The target is a 2'-5' RNA ligase family protein from Acetobacter.

Target sequence: MFLIAGISLPPDMLAFYQTTTGLFPTRSWHPVPSLHLPLVSLGNVPTSGELEEMDQMFQSIHLPGPVEIRQRGYDIVEHRHRIFLQAVVDAPGMDHLSVKIYHAAQRAGLSPTRPSPPFGIPLAEVSDAPPEEVSLWLNIHHQGYRQTEEVYAFTVFSAGKNRDTHPLRVEAEYPFTAVPPPLEDPFQT

Starting minibinder, 66 residues: MKKAEWKIVLTAYNEKIAARFHFFETKDGTINVFVAFLDPDKADPEKFEKALEEAKKELKEFLKKR

This is the structural model for those sequences.
């Protein structure tokens, strides 16, 4: 079971990127199956003992309040010869949360990795796209989601049941602040 | 093959305009650039040409050391 610690997007932000990705060219741009903000790759977690220790360490992560999430711009990244378009998120509180998750995972005996800031929300693989299409899109679409949202919990996702066809699965959510979120989604817990 | 026939060879960053310059090489050896503005509030047309020139200098330095 490959695990990722990250952020489930607030509903309006999620809807915005669902619309954005729905407008991509359909022949050569491949939207990601799950829109989320990755913070820490937890790797393969082979034992129930490591899972239990990880869960205890994650439950103890606390911040004084919610963390703001705001898109700034867009970027592309290359990973193992695949090219992805991503929405850039730049939030100092998010980096602080990522560091806490990373150290908690290490104390649980995992071997976590984390991306260098700024963090990004992957939107689509563009490996098949002509580079001119990607360049034009980037030149036209400077503005992304302009509102600042608040996040009250981080989420552990698993990759991989029918991994070619299945989106990421939510395994657990970890509130990190005593401030309660607004009730807009009854499945938030 | 559906993979694009290009790869990123160098990324330069200009902090003043929050721009990344992704230099990519196609199979014929041509090098081109993607420009990504990481923060559109910092994008500045008056500073862009200087930022691109600095990124091209970084590319030339990189290529000399291959």
């Amino acid at each position: 079971m490959f695990l990722i610690a990250g952020i489930s997007l607030p509903p309006d932000m999620l809807a915005f990127y669902q619309t954005t990705t729905g407008l991509f060219p359909t022949r050569s741009w491949h939207p990601v199956p799950s829109l989320h903000l990755p913070l820490v790759s937890l790797g393969n977690v082979p034992t129930s003992g490591e899972l239990e220790e990880m869960d205890q360490m994650f439950q103890s992560i606390h911040l004084p309040g919610p963390v703001e999430i705001r898109q700034r711009g867009y970027d592309i990244v290359e990973h193992r010869h695949r090219i992805f378009l991503q929405a850039v998120v730049d939030a100092p509180g998010m980096d602080h949360l990522s560091v806490k998750i990373y150290h908690a995972a290490q104390r649980a005996g995992l071997s976590p990795t984390r991306p260098s800031p700024p963090f990004g929300i992957p939107l689509a693989e563009v490996s098949d796209a002509p580079p001119e299409e990607v360049s034009l899109w980037l030149n036209i679409h400077h503005q992304g989601y302009r509102q600042t949202e608040e996040v009250y919990a981080f989420t552990v996702f698993s990759a991989g049941k029918n991994r070619d066809t299945h989106p990421l699965r939510v395994e657990a959510e970890y509130p990190f602040t005593a401030v309660p979120p607004p009730l807009e989604d009854p499945f938030q817990t | 093959m559906k993979k694009a026939e290009w790869k990123i060879v160098l990324t330069a960053y200009n902090e003043k305009i929050a721009a990344r310059f992704h230099f990519f090489e196609t199979k014929d050896g041509t090098i081109n650039v993607f420009v990504a503005f990481l923060d559109p509030d910092k994008a500045d047309p008056e500073k862009f040409e200087k930022a691109l020139e600095e990124a091209k200098k970084e590319l030339k330095e990189f290529l000399k050391k291959r």

All structures and effects described here come from computational prediction, and none has been measured.

## Candidate 1: E5A

With E5A, the binder is predicted to outperform the starting design. The loop glutamate has no steady partner, and alanine only grazes target S127. Elsewhere, binder P40 gains packing against target Q143, while binder F34 and L38 lose target I76 and V88, respectively. These small shifts do not clearly explain the gain. E5A is carried forward in the current lead.

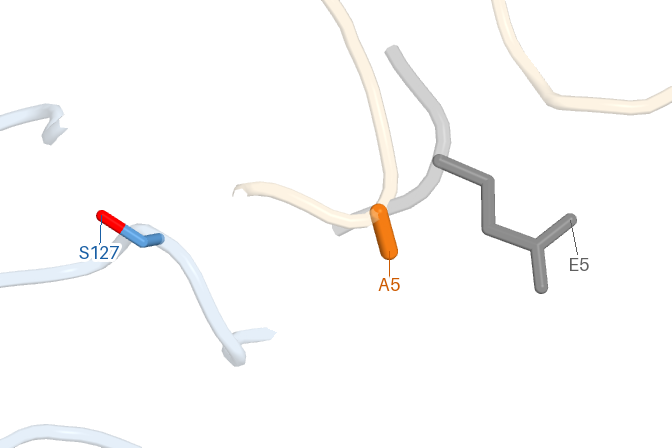
E5A beside target S127, with the old side chain gray, the new one orange and target residues blue. Dashes in these pictures mark polar contacts in a single prediction; only those that persist from model to model count as bonds in the text.

## Candidate 2: F37Y and L38W

Applied together, F37Y and L38W are predicted to be highly detrimental to binding. In the lead, F37 on the third strand rests against target H142. The adjoining loop residue L38 packs against target D75 and forms a backbone hydrogen bond with target G73. The variant cannot be placed reliably on the target. Added bulk may crowd this stretch, but neither substitution can be blamed alone, and both are dropped.

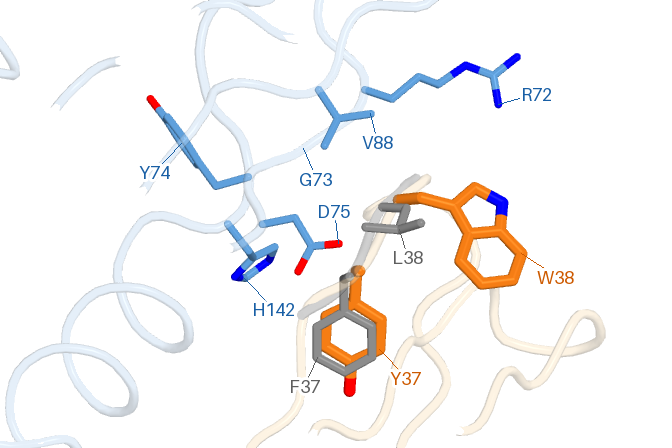
F37Y and L38W with target R72, G73, Y74, D75, V88 and H142.

## Candidate 3: L38V

Following L38V, the target is expected to be bound less well than by the current lead. Valine keeps the backbone bond to target G73 and the packing on D75, and adds V88. Binder I8 and F34 gain target I76, while binder A4 loses target S127. The contacts do not explain the decline, although a β-branched residue may suit this loop less well. Leucine stays.

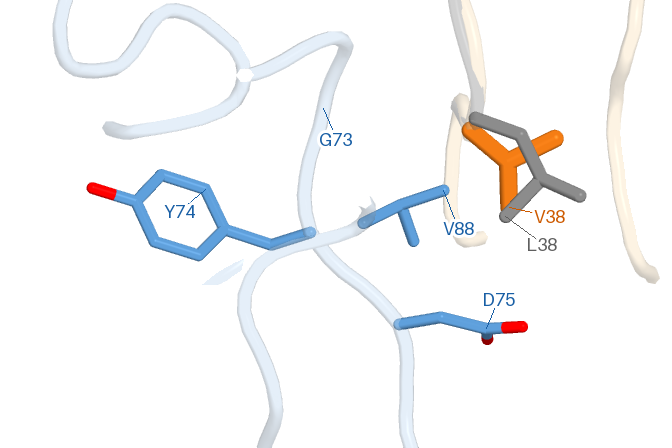
L38V with target G73, Y74, D75 and V88.

## Candidate 4: K2E and F34R

The K2E and F34R variant is modelled as associating far less readily than the current lead. Binder K2, in a loop, only brushes target D128, whereas F34 on the third strand covers P131, V134 and S135 of a target helix. No dependable binding mode emerges for the variant. A charge on that largely nonpolar patch is a plausible cause, though repulsion between binder E2 and target D128 could contribute. Neither substitution is kept.

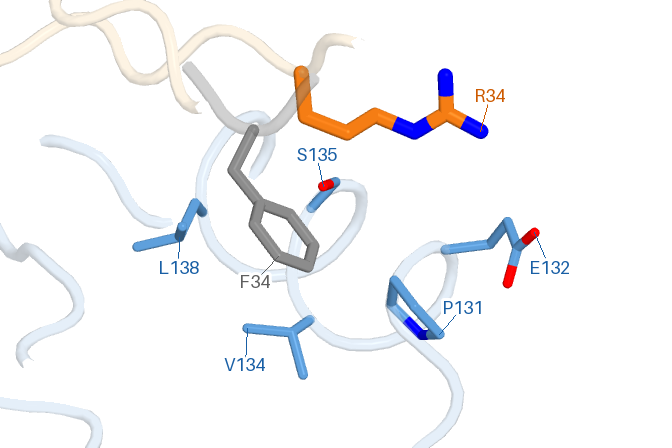
F34R with target P131, E132, V134, S135 and L138.

## Candidate 5: H22K

For H22K, we would expect much weaker binding than the current lead's. Histidine on the second strand hydrogen-bonds to target D75. Lysine forms a salt bridge there, bonds to the backbone of target I76 and packs against both. However, binder A36 and L38 lose their packing on target D75, and L38 loses its backbone bond to target G73. An attractive local interaction apparently comes at its neighbors' expense, so histidine stays.

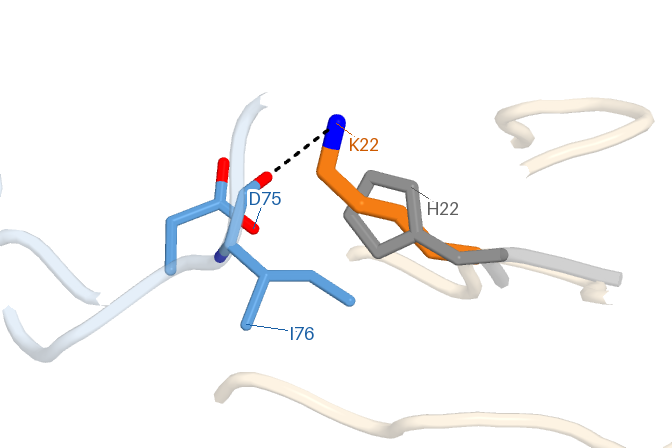
H22K with target D75 and I76.

## Candidate 6: R20N

R20N brings essentially no change in predicted binding. Arginine on the second strand forms a salt bridge with target D75, which asparagine replaces with a hydrogen bond and packing. Binder F34 meanwhile trades target P131 for I76. A neutral polar partner for the aspartate seems sufficient here, but offers no advantage, and the lead retains R20.

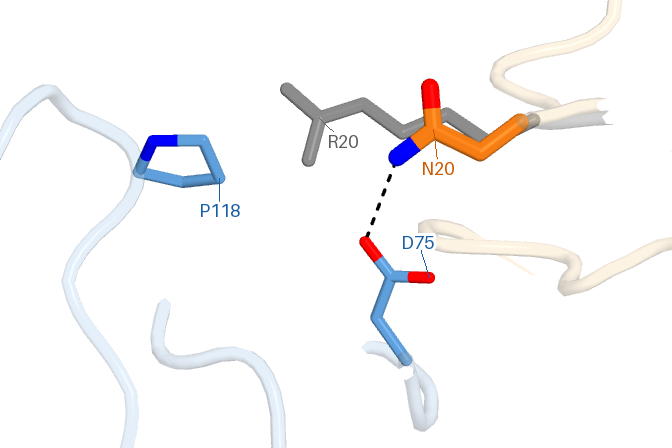
R20N with target D75 and P118.

## Candidate 7: P40K

With P40K, the binder is predicted to fall far short of the current lead. The loop proline nestles against target R72, H142 and Q143, whereas the lysine variant has no trustworthy docked structure. Lysine may loosen a loop that proline holds rigid, or bring unwelcome positive charge near target R72. Proline is retained.

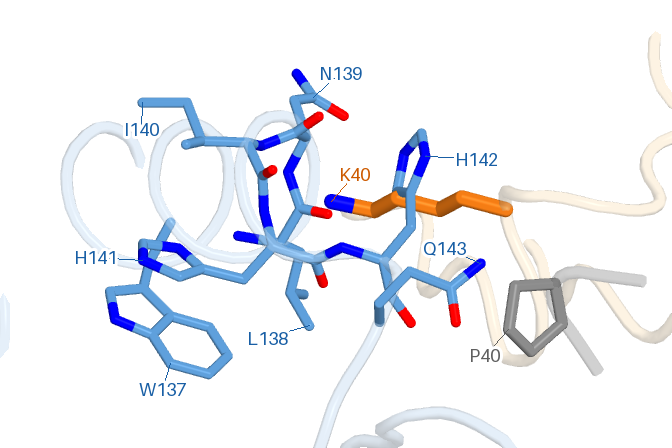
P40K, overlaid on the earlier design's pose, with target residues W137 through Q143.

## Candidate 8: F34Q

Applied to this binder, F34Q is predicted to be neutral for binding. Glutamine gives up the ring's packing on target P131 and V134, but still lies against S135 and hydrogen-bonds to it and to the P131 backbone. Binder W6 and I8 also gain target I76. These contacts may compensate for the lost nonpolar surface, so an aromatic ring appears dispensable. The lead keeps F34.

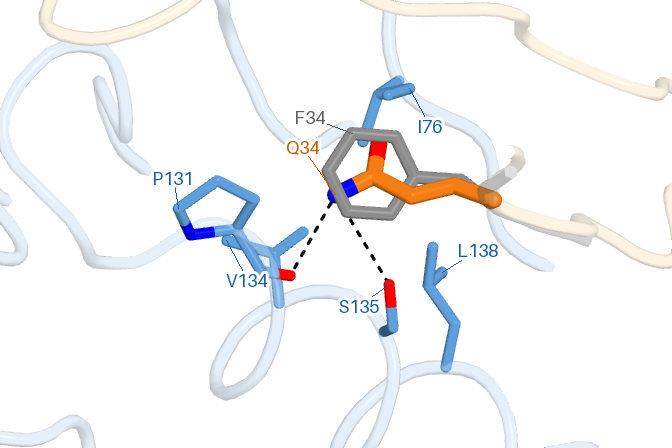
F34Q with target I76, P131, V134, S135 and L138.

## Candidate 9: L38A

Following L38A, the target is expected to be bound far less well than by the current lead. Alanine merely skims target R72 and G73, losing the backbone bond to G73 and the packing on D75. Binder F34 also leaves target P131 and V134, and new packing on target I76 does not make up for this. Leucine's side chain probably helps seat the backbone, and it stays.

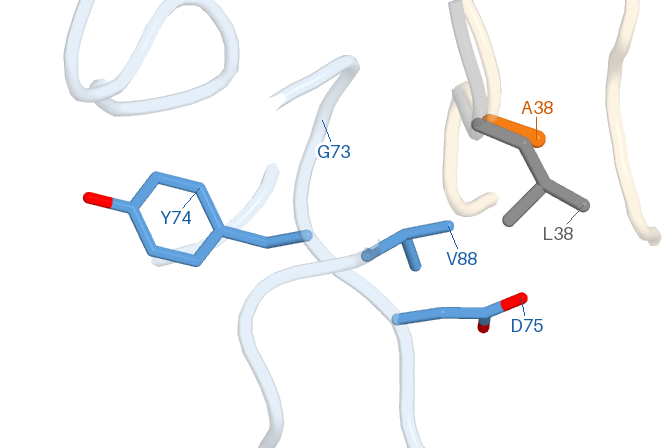
L38A with target G73, Y74, D75 and V88.

## Candidate 10: W6F and F24Y

The W6F and F24Y variant is modelled as associating far more readily than the current lead. At loop position 6, phenylalanine preserves packing on target I83 and P131 but loses tryptophan's hydrogen bond to the target A129 backbone. On the second strand, tyrosine meets target P131 as phenylalanine did. Binder A4 loses its packing on target S127.

The new rings may fit better around the target proline, but the contacts neither explain so large a gain nor show which substitution supplies it. Both join E5A in the current lead.

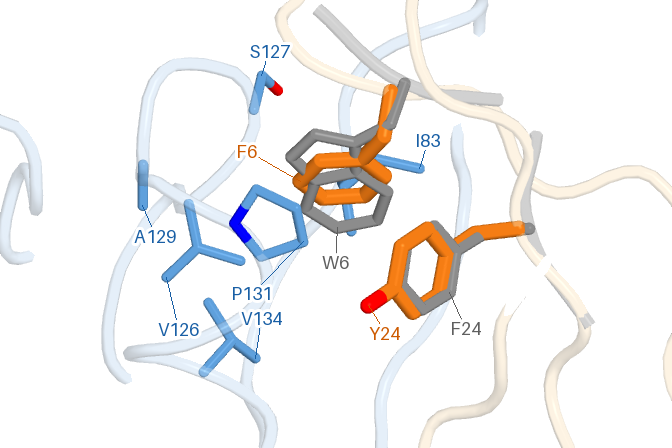
W6F and F24Y with target I83, V126, S127, A129, P131 and V134.

## Candidate 11: A4P

For A4P, we would expect binding on par with the current lead's. The loop alanine has only a glancing contact with target S127, and proline has no persistent one. This position seems to contribute little, and the substitution is not adopted.

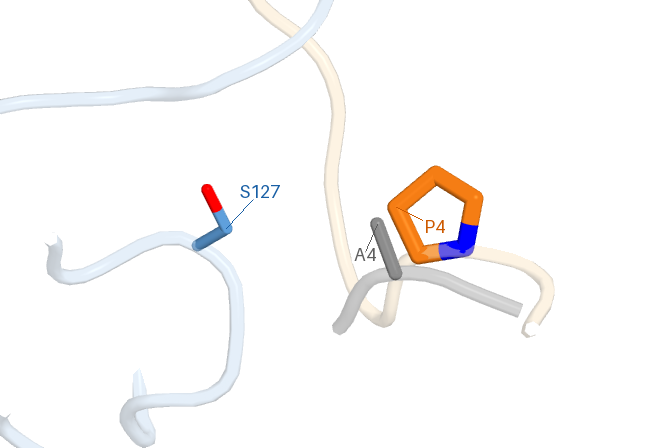
A4P with target S127.

## Candidate 12: A43L

A43L brings a large decrease in predicted binding. Neither side chain at this loop position steadily touches the target, yet the binder shifts. Binder H22 and F37 lose their hydrogen bonds to the backbones of target I76 and Y74, respectively, and binder P40 leaves target R72. The larger residue may disturb the interface indirectly by reshaping the loop. Alanine stays.

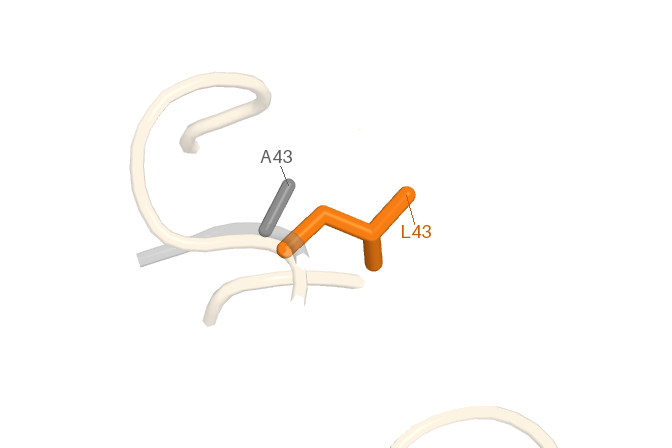
A43L, with the old binder overlaid on the new pose and no target residue near enough to draw.

## Candidate 13: V35P and F37I

With V35P and F37I, both on the third strand, the binder is predicted to underperform the current lead. Position 35 still only brushes target L138 and N139, and isoleucine preserves the backbone bond to target Y74 and the packing on H142. Binder D41 gains a salt bridge with target R70, but binder H22 loses its bond to the target I76 backbone. Either substitution might subtly distort the sheet, and neither is kept.

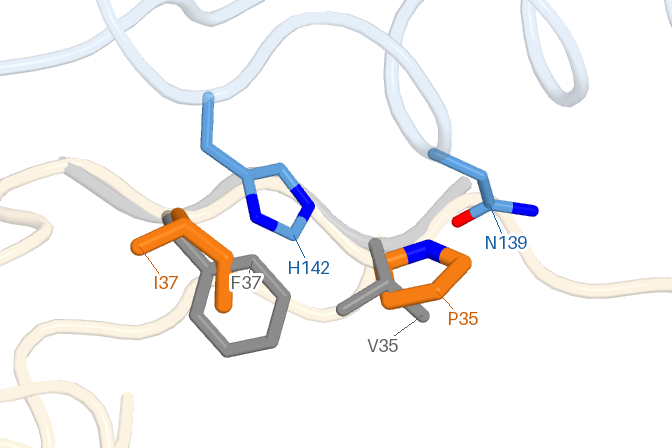
V35P and F37I with target N139 and H142.

## Candidate 14: F34I and V35P

Applied together, F34I and V35P are predicted to be neutral for binding. Isoleucine keeps target P131, V134 and S135 while exchanging L138 for I76. Proline remains at the fringe of the interface, and binder A4 regains target S127. Although proline often disrupts strands, it is accommodated here, or else offset by isoleucine. The lead is unchanged.

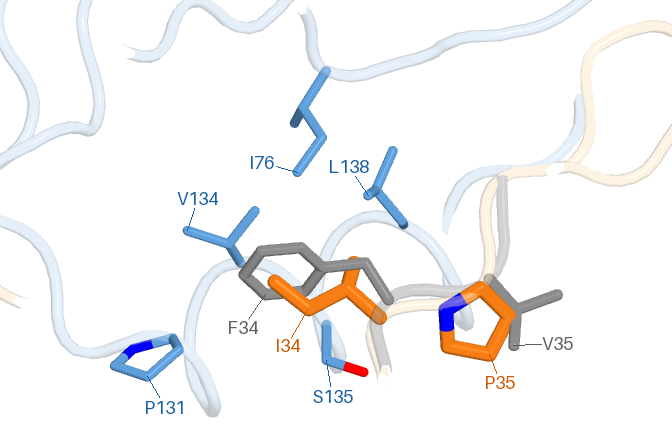
F34I and V35P with target I76, P131, V134, S135 and L138.

## Candidate 15: R20K and E58Q

Following R20K and E58Q, the target is expected to be bound about as well as by the current lead. Lysine preserves the salt bridge to target D75, and position 58, in the binder's helix, has no steady target contact before or after. Both changes appear conservative, and neither is carried forward.

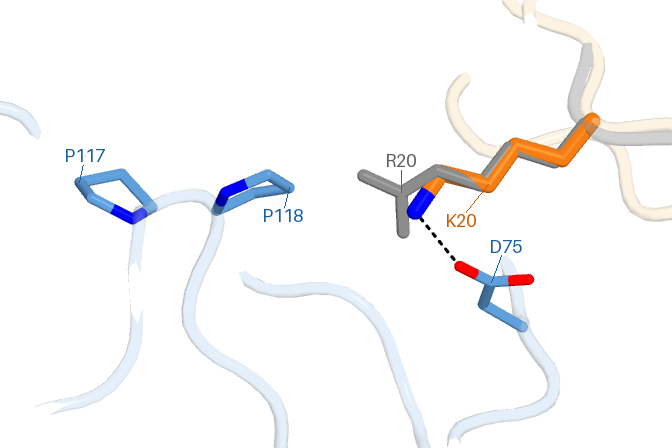
R20K with target D75, P117 and P118.

## Candidate 16: H22N and F37L

The H22N and F37L variant is modelled as associating less readily than the current lead. Asparagine still bonds to target D75 but loses histidine's hydrogen bond and packing with I76. Leucine still meets target H142 but lacks the backbone bond to Y74. Binder L38 also loses its backbone bond to target G73, and binder P40 leaves target R72. Loosened strand pairing probably outweighs the packing gained elsewhere, though the substitutions' effects cannot be separated. Both are dropped.

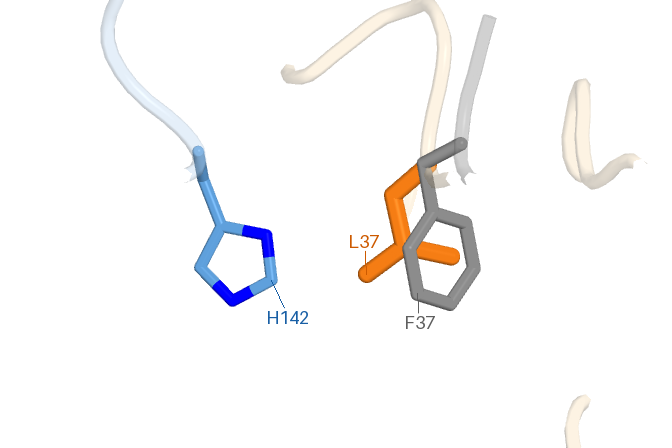
F37L with target H142.

## Candidate 17: R20K and V35P

For R20K with V35P, we would expect much weaker binding than the current lead's. Lysine keeps the salt bridge to target D75, and proline grazes target L138. Binder F34 and D41 gain target I76 and R70, respectively, but binder H22 and F37 lose their bonds to the backbones of target I76 and Y74. Each substitution has appeared in a neutral pair, so their effects seem to depend on context, perhaps through strain around the proline. The lead stands.

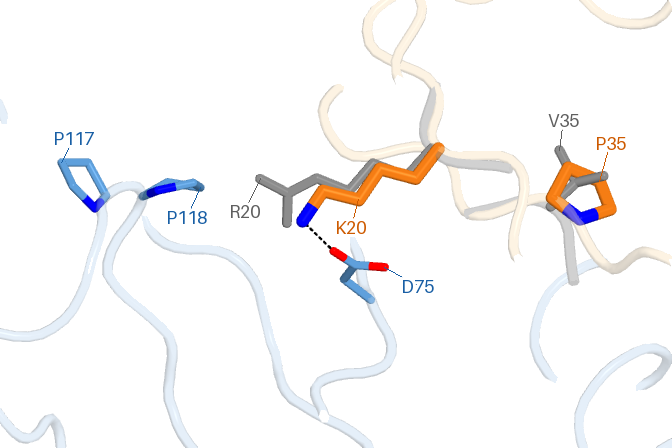
R20K and V35P with target D75, P117 and P118.

## Candidate 18: H22V and A36W

H22V with A36W brings a large decrease in predicted binding. In the lead, H22 engages target D75 and I76, and A36 on the third strand fits against D75. The variant yields no reliable complex. Valine cannot make histidine's side-chain hydrogen bonds, and tryptophan may be too large for alanine's space. Either could be responsible, and neither is kept.

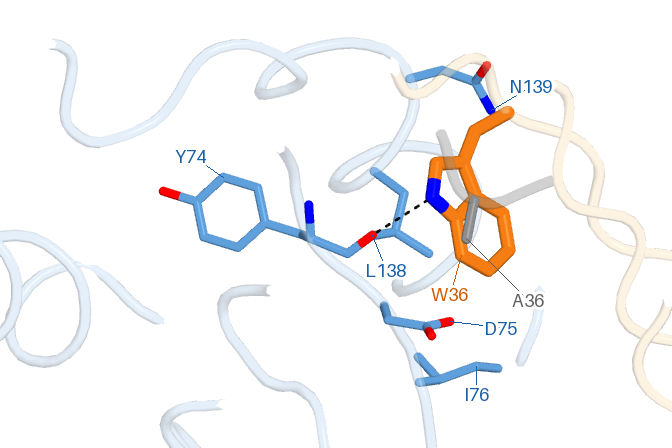
A36W with target Y74, D75, I76, L138 and N139.

## The final design

The best design overall is candidate 10, which carries E5A, W6F and F24Y and is predicted to bind far better than the starting design.

Final sequence: MKKAAFKIVLTAYNEKIAARFHFYETKDGTINVFVAFLDPDKADPEKFEKALEEAKKELKEFLKKR

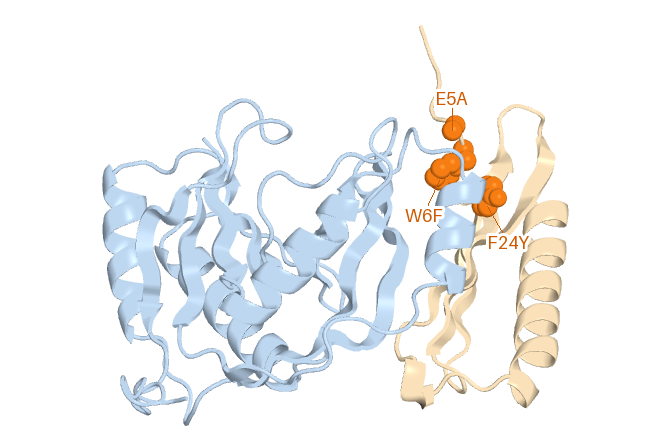
The final complex, with the target pale blue, the binder pale orange and the side chains changed by E5A, W6F and F24Y as orange spheres.

The predictions favor a binder that pairs its backbone with an exposed target strand, joining binder F37 to target Y74 and binder L38 to target G73. Leucine is the best residue tried at 38, and proline is preferred to lysine at 40, against target R72, H142 and Q143. Around target D75, they favor histidine at binder position 22, which also bonds to the target I76 backbone, a hydrogen-bond donor at 20, charged or not, and probably a small residue at 36.

Around target P131, the favored pair is binder F6 and Y24, with alanine nearby at 5. Position 34 accepts phenylalanine, glutamine or, alongside V35P, isoleucine.

The predictions argue against lysine at 22 or 40, a shorter side chain at 38 and leucine at 43. Paired substitutions also suggest caution with arginine at 34, proline at 35 and tryptophan at 36 or 38. Above all, they disfavor gaining side-chain contacts at the cost of the backbone pairing.